Mutants of a minibinder against a Sporomusaceae sugar phosphotransferase

The target was protein-N(Pi)-phosphohistidine--sugar phosphotransferase from Sporomusaceae, possibly a single domain of it.

Target sequence: MSIELVRIDDRLIHGQVVMAWSKAVSIKRIVVIDDKVAKDLIRKMLLETVAPPGVKVSVLNTLDGIEYLKSNANDNEKLLLLFTNPATIVTLVENGVAITKVNIGGMSFMQGKTQLTKAVSLDEDDKNAFKALHKCGIILQIQVLPNDSPVDIMTKI

Starting binder sequence: PSIEELKKELRDIMREYYAGGDPKEILPKAKRLQKMVAELEDEEVKEQMNEALDELIEFLEELMQ

The predicted pose of the binder on its target:
């Protein structure tokens, strides 16, 4: 496989954004890795229904996602990895999944979070996860759309 | 309406949204579906469908601003 993009966007049915990124990075499969989403039959159905033309969707829990990525390391398929949070990415990296850059597209505000940008709100667990990823040498950029200027999240936490 | 009929309507609304359908025509369909979902007895399905519909309604309302 070729991991073309690793993106955090907790609003998974944000279709026009997903479609723009799928074209910009020329991917053939979106792999959603999230334990809660993997159990949500309605959400899985919707993700499969709204996939961009010519793009397949897989929805996996964390353990299955790790196994999938390690078993298919030599596949030539171009992937977009989609997450709802940075902690799941930390788990993937700790289990030997090679990730060099993370795009942060959306992390919704909720009580207990601090808003960093219009699109990104974080709590302490999120900040700690990003710091762990940064310590591994991973580039962390806020960028909602492909034409937006990326912003290094480490300048804001 | 059955859970399967409500799921089919949700899929149809989502396809219309992704195909670039008019938000002014989609929004009432989404809100009507949300009212029907509120009457479901299966709390897990109700919560899952409401989560998706809340997100869709928010996107549609943003497009109409």
């Amino acid at each position: 496989m070729s991991i073309e993009l690793v993106r955090i966007d907790d609003r998974l049915i944000h279709g026009q954004v997903v479609m723009a990124w799928s074209k910009a990075v020329s991917i053939k499969r979106i792999v959603v890795i999230d334990d809660k989403v993997a159990k949500d039959l309605i959400r899985k159905m919707l993700l499969e229904t709204v996939a961009p033309p010519g793009v397949k969707v897989s929805v996996l829990n964390t353990l299955d996602g790790i196994e999938y990525l390690k078993s298919n390391a030599n596949d030539n398929e171009k992937l977009l990895l989609l997450f709802t949070n940075p902690a799941t990415i930390v788990t993937l990296v700790e289990n030997g999944v090679a990730i060099t850059k993370v795009n942060i597209g959306g992390m919704s505000f909720m009580q207990g979070k601090t808003q960093l940008t219009k699109a990104v709100s974080l709590d302490e667990d999120d900040k700690n996860a990003f710091k762990a990823l940064h310590k591994c040498g991973i580039i962390l950029q806020i960028q909602v759309l492909p034409n937006d200027s990326p912003v290094d999240i480490m300048t804001k936490i | 309406p059955s859970i399967e009929e409500l799921k089919k309507e949700l899929r149809d609304i989502m396809r219309e949204y992704y195909a670039g359908g008019d938000p002014k025509e989609i929004l009432p369909k989404a809100k009507r579906l949300q009212k029907m979902v509120a009457e479901l007895e299966d709390e897990e399905v109700k919560e899952q469908m409401n989560e998706a519909l809340d997100e869709l309604i928010e996107f549609l309302e943003e497009l109409m601003q």

All structures and effects described here were computed predictions, and none was confirmed by experiment.

In the event of E47K, affinity for the target was expected to stay about the same. Glu47, in the binder's third helix, had no steady contact with the target, and the lysine brought a like charge near target Lys36. Any repulsion appeared to cost little, and the starting design remained the parent sequence.

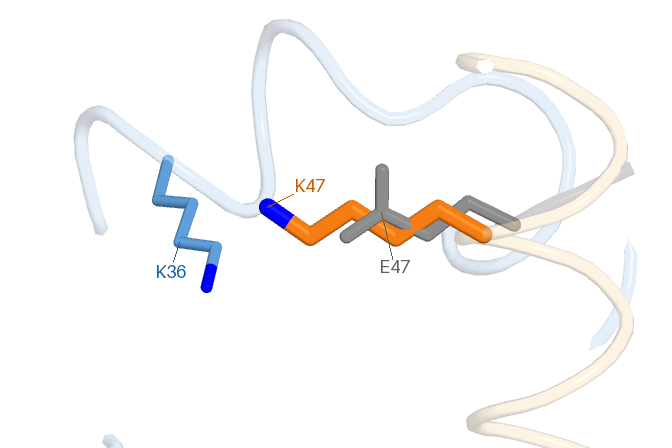
E47K beside target Lys36, with the old side chain in gray, the new one in orange and target residues in blue. In every panel, a dashed line is a polar contact in that particular model; the text goes by what most predictions agree on, which may be fewer bonds.

Once Q48I and E55W were made, the modelled interaction was undermined. In the third helix, Gln48 had rested against target Asp40 and Ile42, while Glu55 had touched target Ile13 and formed a salt bridge with Arg43. The mutant could not be placed reliably on the target and was discarded. Replacing polar side chains beside charged target residues was a plausible cause, though the two effects could not be separated.

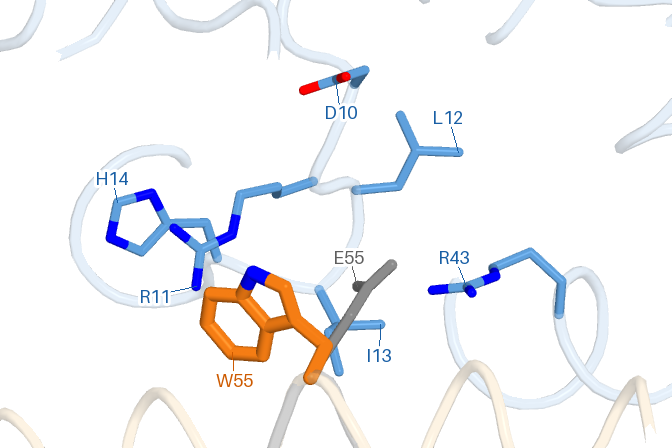
E55W laid onto the parent pose, with target Asp10 to His14 and Arg43.

Applied to this binder, K7L was predicted to be roughly neutral. Lys7, in the first helix, had lain against target Ile42 and Met45, whereas the leucine met Met45 and Leu46. The binder shifted, with its Leu10 moving from target Leu46 to Thr49. One set of nonpolar contacts seemed to have been traded for another, and Lys7 was retained.

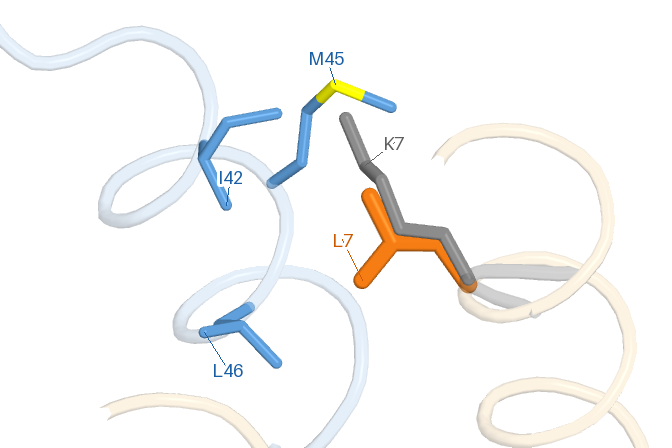
K7L with target Ile42, Met45 and Leu46, the old binder laid onto the new pose.

With A52L and E55Q in place, predicted binding was far worse than for the parent sequence. Ala52, in the third helix, had only grazed target Ile13, Arg43 and Leu46, and Glu55 had supplied the charge that paired with Arg43. No dependable bound arrangement emerged, perhaps because leucine crowded the site or glutamine could not form the salt bridge. Neither mutation was kept.

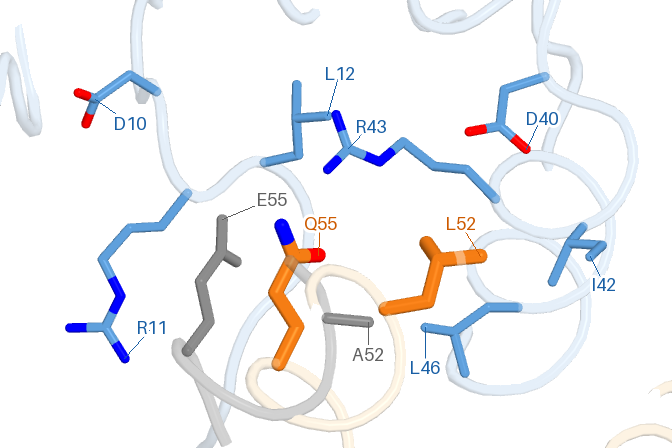
A52L and E55Q near target Arg11, Asp40, Ile42, Arg43 and Leu46.

In the event of Q34L and M49F, affinity was expected to increase. Position 34, in the second helix, had no steady target contact with either side chain. Phe49, in the third, lay against target Ile42 as the methionine had. Binder Gln48 gained a hydrogen bond to the backbone of target Leu41, while binder Met14 lost touch with target Val50. The rigid ring may have seated this region better, but neither mutation was tested alone. This mutant became the parent sequence.

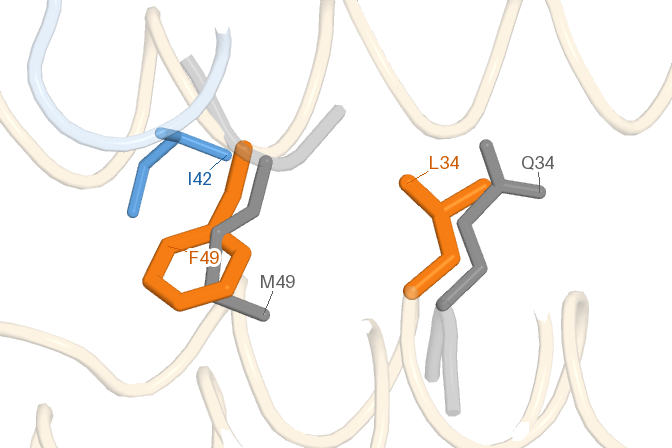
M49F and Q34L, with target Ile42.

Once A52N was made, the computed interaction was weakened. The alanine had lightly touched target Ile13, Ile42, Arg43 and Leu46, but the binder shifted and the asparagine met Val50 instead. Binder Tyr18 lost its hydrogen bond to the target Ile13 backbone and its contact with Gly15, and binder Glu51 lost a salt bridge with target Lys36. The larger polar side chain apparently did not fit in this background, and it was not adopted.

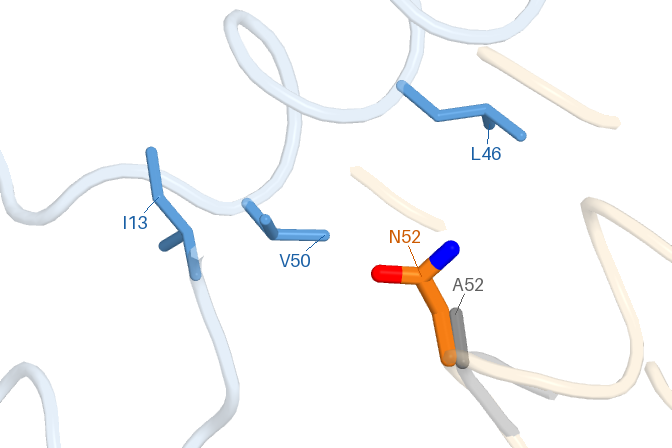
A52N with target Ile13, Leu46 and Val50, the old binder laid onto the new pose.

Together, L10I and R11S were predicted to be detrimental to binding. In the first helix, Leu10 had covered target Met45 and Leu46, and Arg11 had lain along Met45 and Thr49. The isoleucine kept only Met45, and the serine scarcely reached the arginine's partners. The binder moved, and its Lys7 and Met14 left target Ile42 and Leu46, respectively. Reduced coverage of this largely nonpolar target helix probably explained the decline, and the pair was dropped.

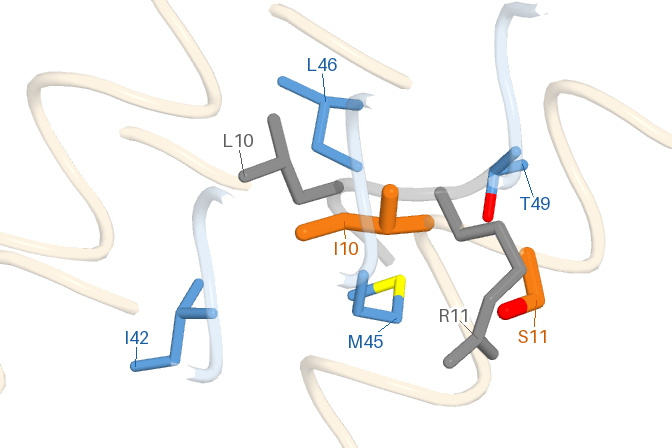
L10I and R11S with target Ile42, Met45, Leu46 and Thr49.

With Y18M in place, the target was engaged far better in the prediction than by the parent sequence. Tyr18, in the first helix, had hydrogen-bonded to the backbone of target Ile13 and Gly15 and touched Gly15 and Val50. Methionine gave up the bonds but kept the nonpolar contacts. Binder Met14 also gained contact with target Thr49 and Val50, and binder Gln48 bonded to the target Lys39 backbone. A slimmer, flexible side chain may have let the helices settle more closely. The mutation was carried forward.

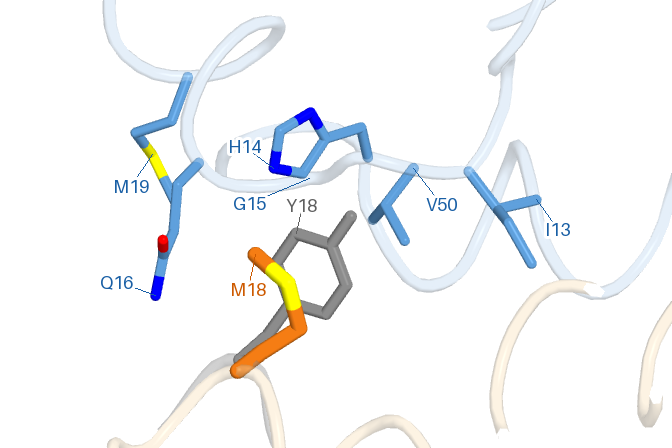
Y18M with target Ile13 to Gln16, Met19 and Val50.

In the event of V45L and A52N, affinity was expected to rise. Val45, in the third helix, had made no steady contact, but the longer leucine reached target Ile42. Asn52 turned the alanine's glancing contacts with target Ile42, Arg43 and Leu46 into firm ones and hydrogen-bonded to Arg43. Binder Met18 gained target Met19, while binder Met14 lost target Ile13. Since A52N alone had fared worse earlier, its fit may have depended on Leu45, Met18 or both. The double mutant became the parent sequence.

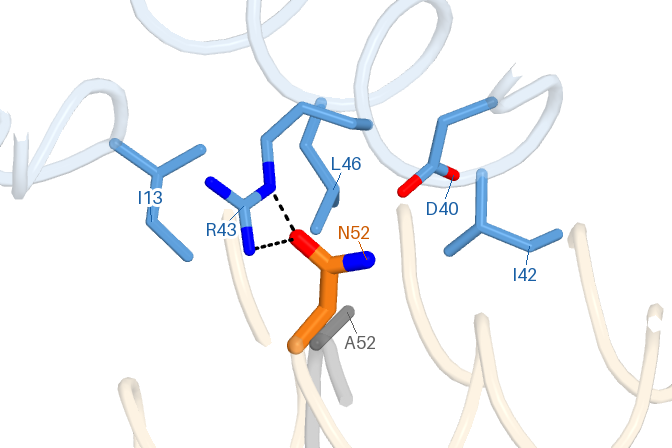
A52N with target Ile13, Asp40, Ile42, Arg43 and Leu46.

Once E58D and F59M were made, the modelled interaction was about as strong as in the parent sequence. Position 58, in the third helix, only brushed target Arg11 with either acid. Phe59 had spanned target Arg11, Ile13 and His14, whereas methionine met only Ile13, and binder Met18 lost target Met19. These losses seemed to matter little, and the parent sequence was retained.

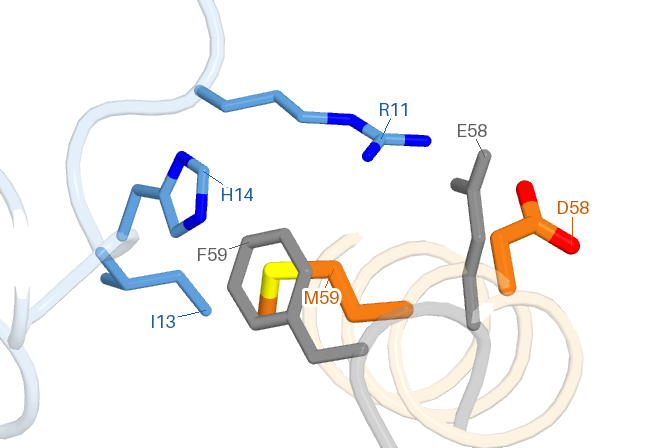
F59M and E58D with target Arg11, Ile13 and His14.

Applied alone, F59M was likewise predicted to be about neutral. The methionine again kept target Ile13 and gave up Arg11 and His14, suggesting that the ring's wider reach over this loop was dispensable. Phe59 was left in place.

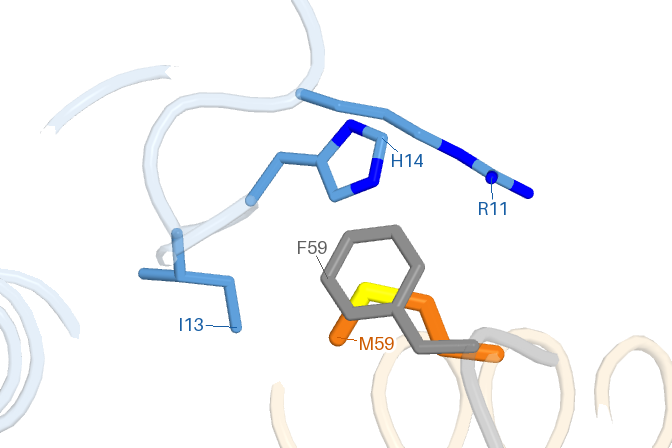
F59M with target Arg11, Ile13 and His14.

With D12S in place, predicted binding was similar to that of the parent sequence. Neither aspartate nor serine at this first-helix position steadily touched the target, which was consistent with the lack of effect. The mutation was not kept.

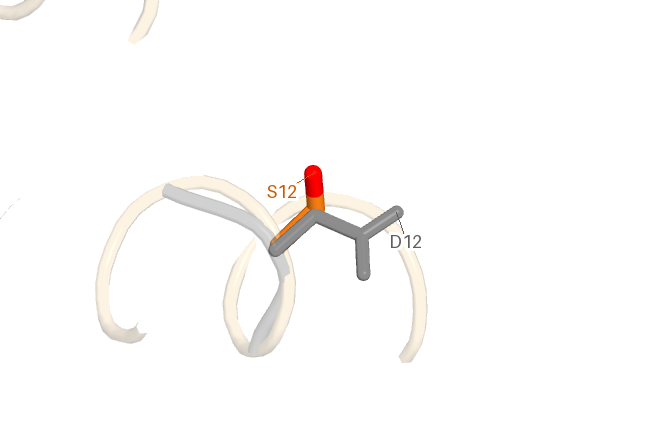
D12S, with no target residue close enough to be drawn.

In the event of F49W and E58A, affinity was expected to fall sharply. Phe49 had rested on target Ile42, and Glu58 had been at the edge of target Arg11. The mutant had no trustworthy placement and was discarded. Tryptophan may have been too bulky for a site that accepted methionine and phenylalanine, although the lost negative charge could also have contributed.

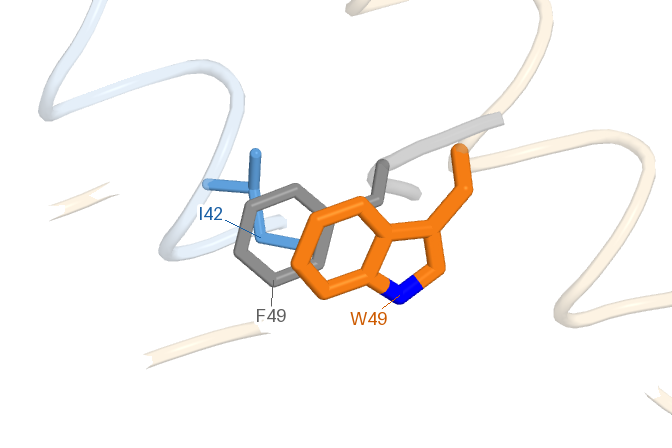
F49W with target Ile42.

Once R11L was made, the computed interaction was weakened. Leucine touched target Met45 and Thr49 just as the binder's arginine had, yet binder Leu10, Met14 and Met18 lost target Met45, Thr49 and Met19, respectively. As the serine mutant had also hinted, a long side chain here may have helped position the first helix, though the residue's own contacts did not explain the result. The arginine was retained.

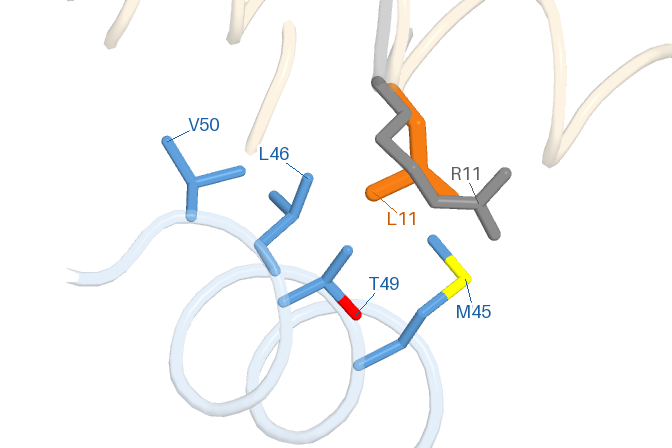
R11L with target Met45, Leu46, Thr49 and Val50.

Applied to this binder, E61Y was predicted to be essentially neutral. Glu61, late in the third helix, had no steady target contact, and the tyrosine ring found none either. The parent sequence was unchanged.

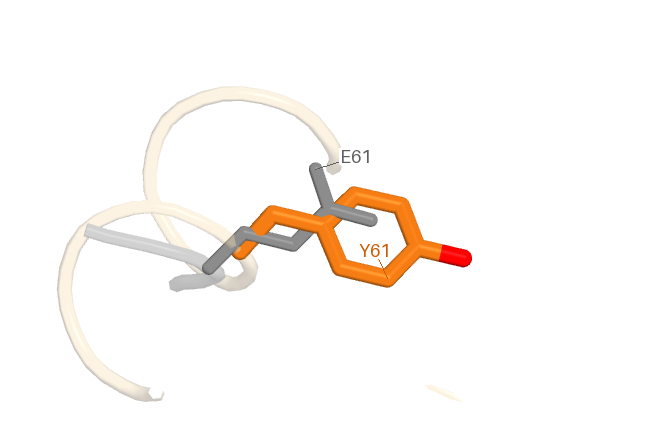
E61Y, with no target residue near enough to be shown.

With M14Y and Q48S in place, the target was engaged far worse in the prediction than by the parent sequence. Met14 had contacted target Leu46, Thr49 and Val50, and tyrosine lost Thr49. Ser48 kept target Ile42 and hydrogen-bonded to Asp40, but lacked the glutamine's bonds to the Lys39 and Leu41 backbone. Binder Arg15 gained target Thr49, while binder Leu10 lost target Met45 and binder Glu55 and Phe59 lost target Ile13. A bulky ring and a shortened polar side chain could each have unseated the binder, and neither was kept.

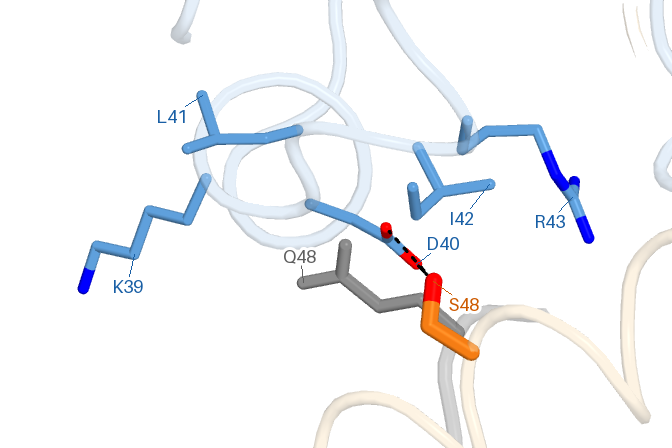
Q48S with target Lys39 to Arg43.

The best design carried Y18M, Q34L, V45L, M49F and A52N. It was predicted to bind far better than the starting design, with a confidently modelled interface.

Final binder sequence: PSIEELKKELRDIMREYMAGGDPKEILPKAKRLLKMVAELEDEELKEQFNENLDELIEFLEELMQ

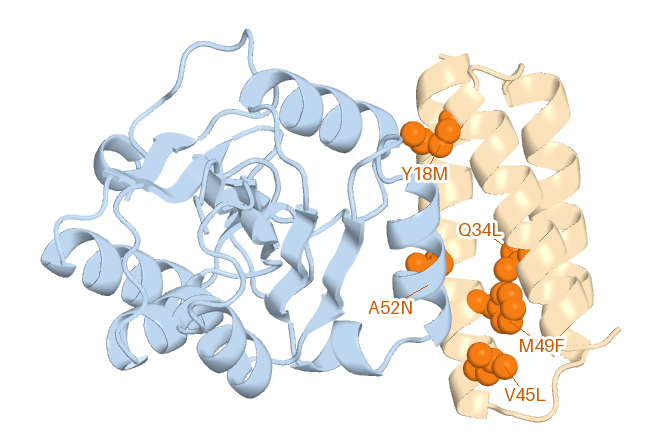
The final complex, with the target in pale blue, the binder in pale orange and side chains that differ from the start as orange spheres.

Overall, the predictions favored covering target Ile42, Met45, Leu46, Thr49 and Val50 with aliphatic or long side chains, supplied in the binder's first helix by Lys7 or Leu7, Leu10, Arg11 and Met14. At binder position 18, facing target Gly15, Met19 and Val50, they strongly preferred methionine to tyrosine. In the third helix, the favored design set Leu45 and Phe49 against target Ile42, used Gln48 to reach the target Lys39 and Leu41 backbone, and met target Arg43 with the acid of Glu55 and the amide of Asn52, the latter favored only alongside Leu45 and Met18. Position 59 accepted phenylalanine or methionine over target Ile13, and the mutations at binder positions 12, 47 and 61 mattered little. The predictions argued against shortening binder Arg11 and, with the caveat that these were tested only in pairs, against replacing Leu10, Gln48 or Glu55, or introducing Tyr14, Trp49 or Leu52.